Designing a nanobody against a NigD-like protein

The starting design is a nanobody of 121 residues, modelled against a surface made mostly of β-strands on a NigD-like protein from Alistipes senegalensis. The target sequence may represent one domain of that protein.

Target: MKKIGLFLIAAMTVFAFTSCNDSDNDYYTGSTLITVVPVENSNYYFRQDNGKTVYPSINLVSGYEIPKEEQRAIIYYSLLDSQQEGYDHNIKLFGIENILTKNVVLVDSQNELDEIGDDPIDVNRVWVGDGYINIIFEFPFNPTSKPHYINVIQNNIDKSTPNQKDYITLELRHNAYGDTKGYSYQGIAAFNINDIINSSYKGIYLRVKNTSGNIIFQKIELEEGYK

Starting nanobody: QVQLQESGGGLVQPGGSLRLSCAASGRTSGTKAASWFRQAPGKEREFVATANIRYGTTFYADSVQGRFTVSRDNAKNTVYLQMNSLKPEDTAVYYCAILISDDDMTGTQYWGQGTQVTVSS

The predicted pose of the binder on its target:
Amino acid sequence: MKKIGLFLIAAMTVFAFTSCNDSDNDYYTGSTLITVVPVENSNYYFRQDNGKTVYPSINLVSGYEIPKEEQRAIIYYSLLDSQQEGYDHNIKLFGIENILTKNVVLVDSQNELDEIGDDPIDVNRVWVGDGYINIIFEFPFNPTSKPHYINVIQNNIDKSTPNQKDYITLELRHNAYGDTKGYSYQGIAAFNINDIINSSYKGIYLRVKNTSGNIIFQKIELEEGYK
Amino acid sequence: QVQLQESGGGLVQPGGSLRLSCAASGRTSGTKAASWFRQAPGKEREFVATANIRYGTTFYADSVQGRFTVSRDNAKNTVYLQMNSLKPEDTAVYYCAILISDDDMTGTQYWGQGTQVTVSS
Repeated sequence: MKKIGLFLIAAMTVFAFTSCNDSDNDYYTGSTLITVVPVENSNYYFRQDNGKTVYPSINLVSGYEIPKEEQRAIIYYSLLDSQQEGYDHNIKLFGIENILTKNVVLVDSQNELDEIGDDPIDVNRVWVGDGYINIIFEFPFNPTSKPHYINVIQNNIDKSTPNQKDYITLELRHNAYGDTKGYSYQGIAAFNINDIINSSYKGIYLRVKNTSGNIIFQKIELEEGYK
Repeated sequence: QVQLQESGGGLVQPGGSLRLSCAASGRTSGTKAASWFRQAPGKEREFVATANIRYGTTFYADSVQGRFTVSRDNAKNTVYLQMNSLKPEDTAVYYCAILISDDDMTGTQYWGQGTQVTVSS
């Protein structure tokens, strides 16, 4: 049975704490989206979208629940001058902020498609990095409403939207549960595409039903040599 | 050259509110994040809040979570810190900082001059 992804629309609140007695000149100087890669002995490192690796040899974060599987997150850091053997970058880590990380859903039934929904949603940015399609999205949201669902799907039911040569069609789907009012909410999510994309594809067409009422296709080119 | 100027500080009673503004001028293209820090007398400067402009998220120190809100007006190139339910412990000079980066792992952090917030009855 396929798993239909659930997504809570609220501020992502998985934050790590800074605990240190550093000097008053010791502040983070960078922030970026990465993949948290768990390793043995309750440890982890980071992988950037370009494949380079990052190790936090000075780690000010406490209380971070280390994921059991790879997890997309925004880190707050400063570069260290010293090198860490086996890694491309060595950092002082000040904070980790997990983002919603899901798999692409393969939809094989109308019941699944109905559950996923097709409410309007805007895309501010979309790109592929480290085996994920990463989406900065926006929609009206009332904080007192039921959380909205956000998914990326491969629609195996509807053959009316044919694939382009060398491109796979995916869909960004939104279930607002009737919440059509509110202030604009912007969020970010990552969807694992490793099981969907192979070296035969040049890119992705992403179907989006936007808040202007139009169905559009955003084209994402994969870099040559992807996977 | 980037110049940052904070405003909106002042004296407020406990439980009150203030909104700080940070106006950025100069070469601000490539801004990745805008942040607020504070420094109380005799203490180290500490992180308060960040608006991550590249990814559209916000991140708060635990001591201000739920009371402070960082926001940005892109048209005015201005960052705000709405401070509600203020406590005497919030008394500090508040600094705006902007991170400008031209690649993934490096950046330059620019600082404002600071604005005093005093929470006292």

Numbering runs sequentially along each chain and follows no antibody scheme. From the binder's CDR2, Tyr55 lies in a largely hydrophobic patch formed by target Thr32, Leu33, Ile74, Trp127 and Ile188, while binder Phe59 rests against target Tyr76. From CDR3, Met105 reaches a second patch at target Gln48, Val54, Tyr77 and His89. Several framework residues and Ser35 of CDR1 meet the target loop carrying Tyr27 and Tyr28.

All structures and outcomes here come from computation, and none has been measured in an experiment. Each round mutates the best design so far, called the parent, and is compared with it.

Round 1. Asp104→Lys reverses a charge in CDR3, where the aspartate's backbone forms a hydrogen bond to target Tyr77. The result is a large predicted loss. The variant cannot be placed reliably on the target, so its contacts are unknown. Target Lys52 belongs to this site, and a positive side chain may be unwelcome in its neighbourhood.

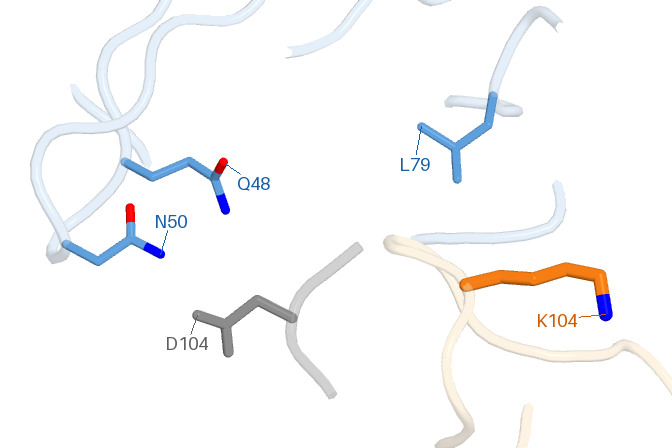
Asp104→Lys is laid onto the parent's pose near target Gln48, Asn50 and Leu79, with the old side chain gray, the new one orange and target residues blue. Each close-up shows one of several predicted models, with close polar atoms joined by dashes; the text counts only contacts that most of the models share.

Round 2. Ser35→Thr adds a methyl group to a CDR1 residue that hydrogen-bonds to target Tyr28. The variant underperforms in silico, and its binding geometry is uncertain. Since threonine keeps a hydroxyl, the likelier difficulty is fitting a bulkier side chain here.

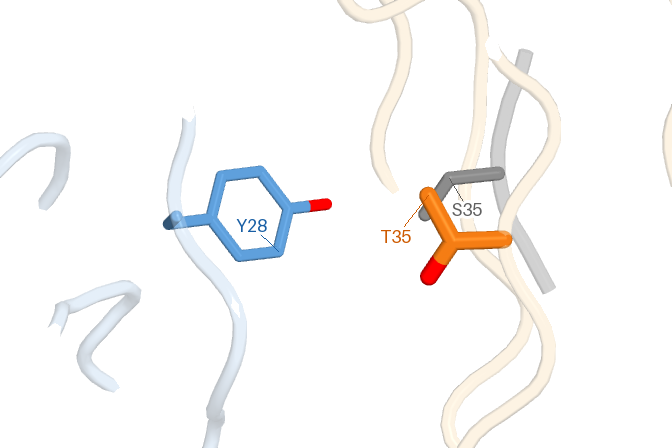
Ser35→Thr is shown beside target Tyr28.

Round 3. Ala33→Thr enlarges a CDR1 residue that only grazes target Ser31. This brings a large predicted gain, and the variant becomes the parent. Thr33 now sits against Ser31, and the nanobody shifts. Binder Phe59 reaches target Phe94, while binder Gln109 bonds to the backbone of target Tyr27 and leans on Tyr28. That same Tyr28 loses its hydrogen bonds to binder Ser35 and Thr50 and its contact with binder Phe47. Threonine probably fills a small gap, though the wider rearrangement may supply much of the benefit.

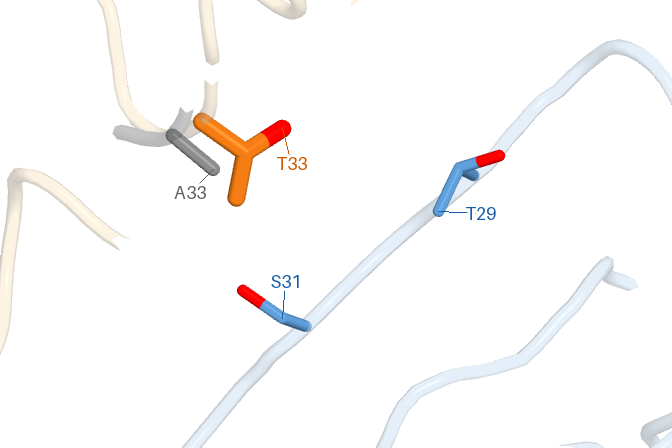
Ala33→Thr is shown with target Thr29 and Ser31.

Round 4. Asp104→Gly + Gln109→Arg changes CDR3 in two places. Asp104 lightly brushes target Thr32, Gln48 and Tyr77, while Gln109 bonds to the target backbone at Tyr27 and Thr29 and rests on Tyr28. The pair scores far below the parent. Gly104 stays marginally in touch with Gln48 and Tyr77. Arg109 lies against target Tyr27 and Tyr28 and bonds to Thr29 and to the backbone of Asp26 and Tyr27. These contacts do not explain the loss. Glycine may loosen the loop, or a more positive CDR3 may be unfavourable, as round 1 suggests, but neither mutation can be blamed alone.

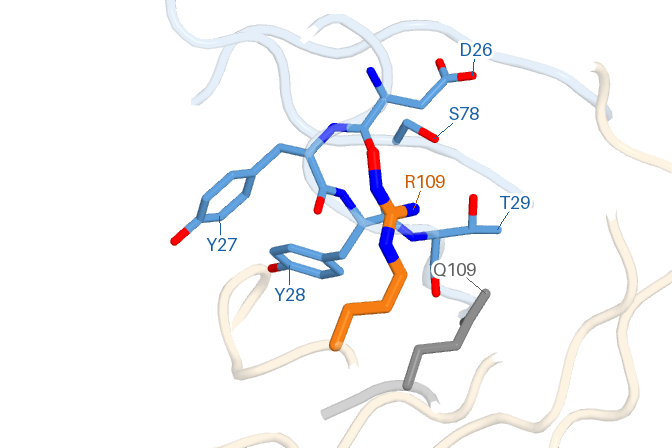
Gln109→Arg is shown with target Asp26, Tyr27, Tyr28, Thr29 and Ser78.

Round 5. Thr33→Tyr puts an aromatic ring where the binder's threonine meets target Ser31. By the model, this variant is far less likely to bind, and no dependable complex emerges. Taken together, alanine, threonine and tyrosine suggest a space beside the target strand that rewards a little extra volume but cannot hold a ring.

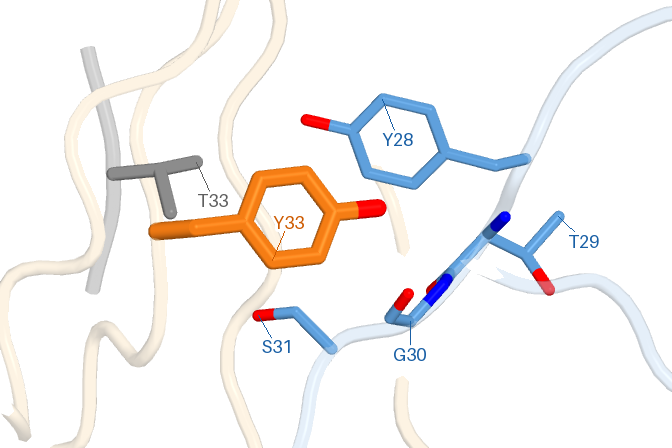
Thr33→Tyr is shown with target Tyr28, Thr29, Gly30 and Ser31.

Round 6. Tyr55→Trp enlarges the CDR2 ring that lies among target Thr32, Leu33, Ile74, Trp127 and Ile188 and bonds to the Leu33 backbone. The mutation is predicted to diminish binding sharply. Tryptophan occupies much the same patch, touching target Ile136 and making a backbone hydrogen bond to target Gln186, but it lacks the Ile188 contact and the bond to Leu33. The patch appears to select for shape, so a larger hydrophobic surface need not fit better.

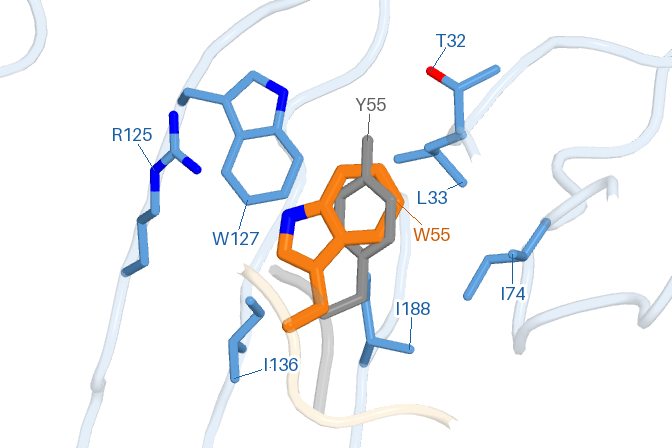
Tyr55→Trp is shown among target residues including Leu33, Ile74, Trp127, Ile136 and Ile188.

Round 7. Tyr55→His offers a smaller, more polar ring to the same patch around target Leu33, Ile74 and Trp127. A large predicted loss follows, with no trustworthy placement of the nanobody. Histidine probably covers too little of the nonpolar surface, and its nitrogens are costly to bury without partners.

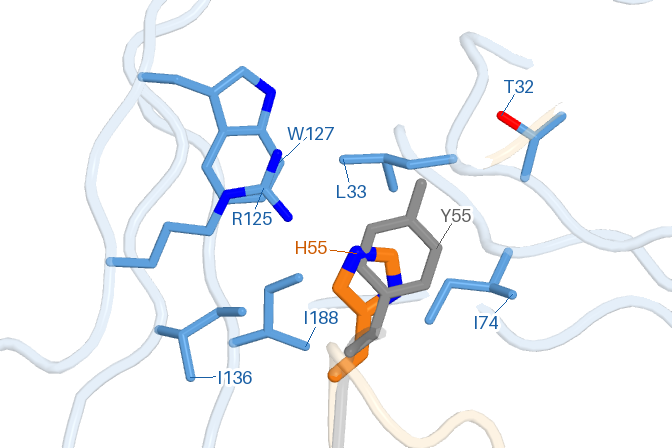
Tyr55→His is laid onto the parent's pose near target Leu33, Ile74, Trp127 and Ile188.

Round 8. Tyr55→Phe + Met105→Ile alters the binder at both patches. Tyr55 bonds to the target Leu33 backbone from within its hydrophobic site. Met105 nestles against target Gln48, Val54, Tyr77 and His89, with backbone hydrogen bonds to Tyr28 and Tyr77. The double mutant underperforms badly in silico, and its contacts cannot be assigned. Phenylalanine lacks the hydroxyl, and isoleucine is shorter and stiffer than methionine. Either change, or both, could be responsible.

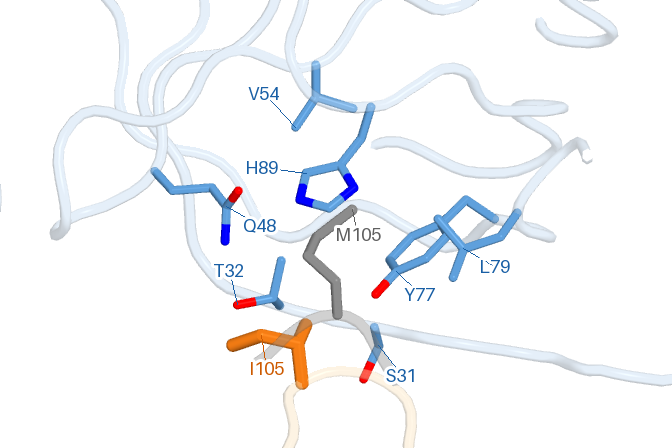
Met105→Ile is laid onto the parent's pose near target Gln48, Val54, Tyr77, Leu79 and His89.

Round 9. Arg54→Glu reverses the charge of a CDR2 residue lying close to target Arg125. The variant outperforms the parent in silico and replaces it, carrying Thr33 along. The nanobody shifts, and Glu54 forms a salt bridge with Arg125. The likely reason for the gain is that repulsion between like charges has become attraction.

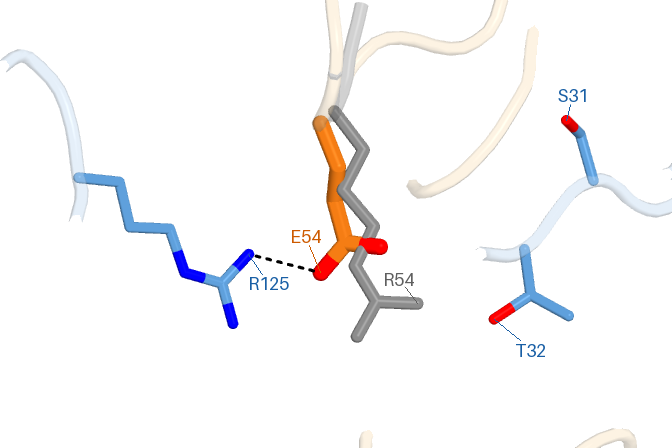
Arg54→Glu is shown with target Ser31, Thr32 and Arg125.

Round 10. Ser35→Tyr revisits the CDR1 serine, which by now makes only glancing contact with target Thr29. It scores far below the parent. Tyr35 lies against target Thr29 and Gly30 and bonds to the backbone of both and of Ser31. The nanobody moves, adding bonds from binder Met105 to target Tyr77 and from binder Gln109 to target Tyr28. However, binder Thr33 loses its hold on Thr29 and Gly30, and binder Asn52 no longer rests on Ser31. The ring seems to win its contacts by displacing its neighbours, which agrees with round 2 in suggesting little spare room.

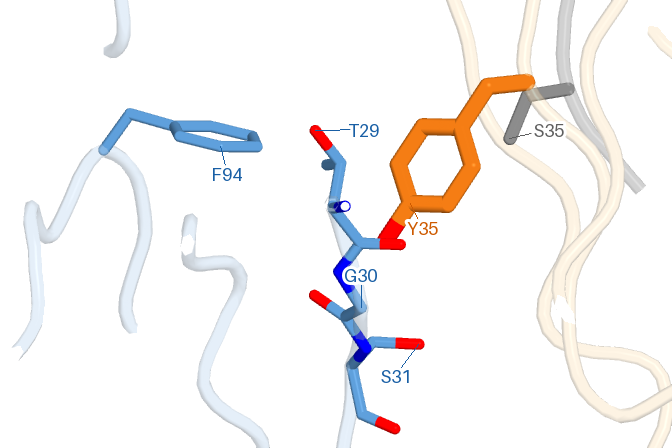
Ser35→Tyr is shown with target Thr29, Gly30, Ser31 and Phe94.

Round 11. Tyr55→Arg replaces the binder ring that now touches target Thr32, Leu33, Ile74, Trp127, Ile136 and Ile188, in a residue that also bonds to Leu33 and Gln186. The model finds this variant much less likely to bind and settles on no convincing arrangement. Arginine would presumably bring a positive charge into a nonpolar site near target Arg125 while giving up the ring's fit.

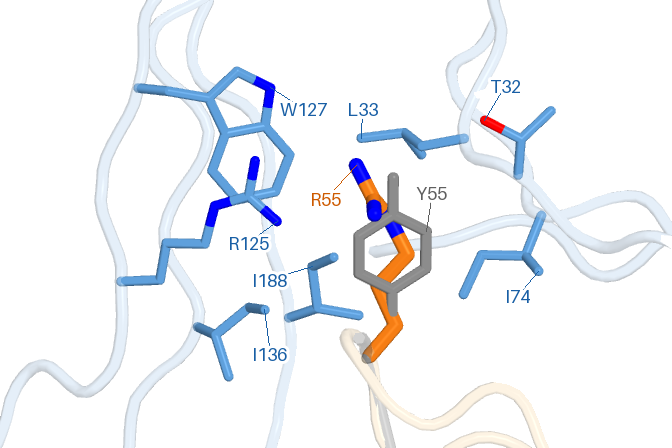
Tyr55→Arg is laid onto the parent's pose near target Leu33, Ile74, Arg125 and Trp127.

Round 12. Thr31→Ile + Thr57→Val makes two binder positions more hydrophobic. Thr31 in CDR1 has no lasting contact with the target, whereas Thr57 in CDR2 touches target Ile74 and bonds to Tyr76. The pair is predicted to boost binding, and both mutations join the parent. Ile31 still finds no regular partner, and Val57 keeps the Ile74 contact without the hydrogen bond. Binder Thr33 trades its bond to target Thr29 and its packing against Ser31 for hydrogen bonds to Ser31. Binder Gly107 gains a backbone bond to target Tyr28, and binder Tyr55 loses its bond to Leu33, which therefore seems dispensable. Valine may suit the nonpolar Ile74 better than threonine does, but its effect cannot be separated from that of Ile31.

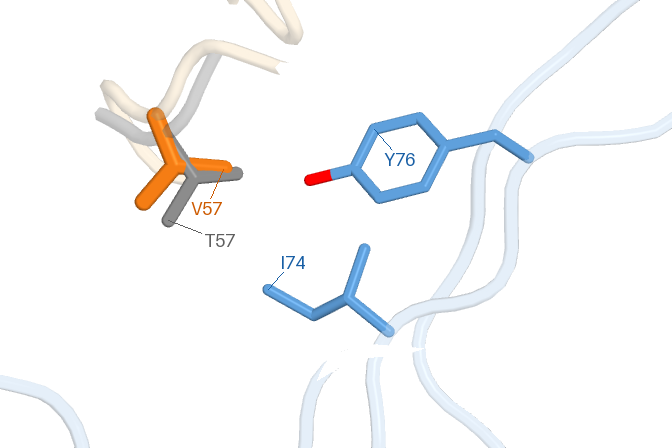
Thr57→Val is shown with target Ile74 and Tyr76.

Round 13. Ile53→Asp places an acid at a CDR2 position with no consistent target contact. The variant scores about level with the parent, which is retained. Aspartate does not engage the target either, and binder Thr33 loses its bond to the backbone of target Ser31. Unlike Glu54 next door, this charge has no partner, which probably explains its lack of effect.

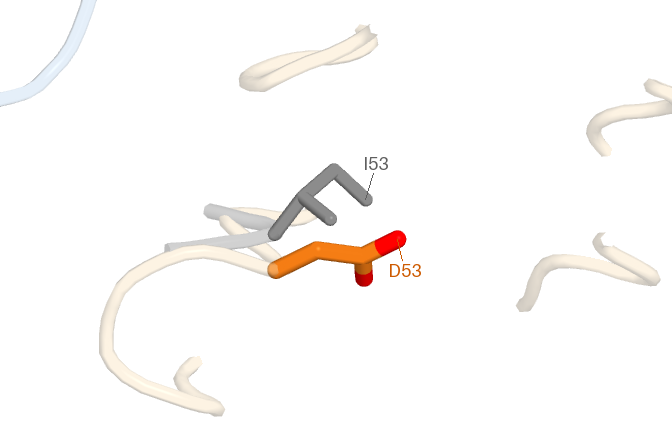
Ile53→Asp is shown with no target residue near enough to draw.

Round 14. Ile100→Leu moves a branch point in a CDR3 side chain that does not regularly meet the target. The prediction is essentially unchanged, and the parent stays. Leucine likewise remains unengaged. The nanobody shifts, so that binder Asp104 gains a bond to target Gln48 while binder Thr33 loses contacts with target Gly30 and Ser31. These changes may offset one another.

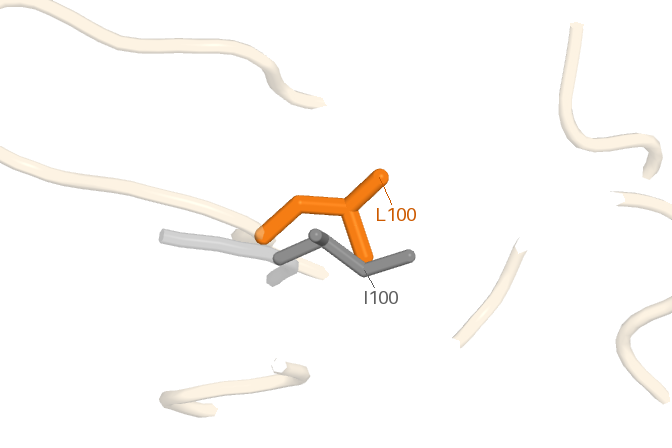
Ile100→Leu is shown without target residues, as none lies close by.

The best design overall is the one from round 12, carrying Thr31→Ile + Ala33→Thr + Arg54→Glu + Thr57→Val. It scores far above the starting design, and its interface is modelled with confidence.

Final nanobody: QVQLQESGGGLVQPGGSLRLSCAASGRTSGIKTASWFRQAPGKEREFVATANIEYGVTFYADSVQGRFTVSRDNAKNTVYLQMNSLKPEDTAVYYCAILISDDDMTGTQYWGQGTQVTVSS

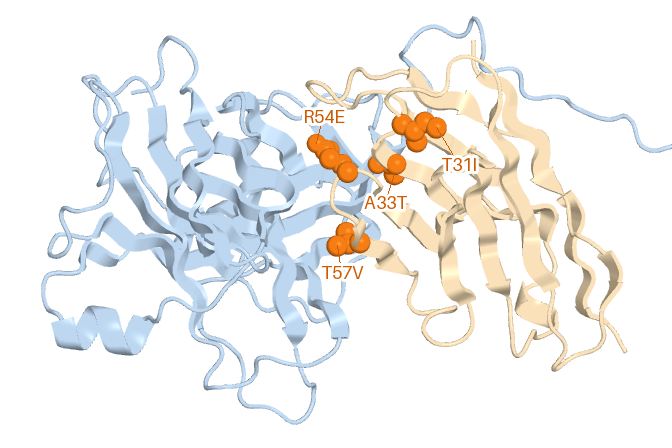
The final complex is shown with the target pale blue, the binder pale orange and the side chains that differ from the start as orange spheres.

For this target, the predictions favor a binder anchored by tyrosine at position 55, in the patch around target Leu33, Ile74, Trp127 and Ile188. Beside it they favor an acid at 54 to pair with target Arg125, and in CDR1 a compact threonine at 33 against target Gly30 and Ser31, with serine kept at 35. Valine at 57, facing target Ile74, and isoleucine at 31 are supported only as a pair.

The rest of the modelled interface is less directly tested. Binder Met105 fills the patch around target Tyr77 and His89, and binder Asp104 forms a salt bridge with target Lys52. Binder Phe37, Phe47 and Phe59 gather around target Phe94, while binder Gln109 and its CDR3 neighbours hold target Tyr28 and Thr29.

The predictions argue against tryptophan, histidine or arginine at binder position 55, a large ring at 33, added bulk at 35, and positive charge at 54 or 104. Positions 53 and 100 tolerate the substitutions tried but gain nothing from them. Overall, the model favors modest adjustments of fit and well-paired charges over bigger side chains that merely add contacts.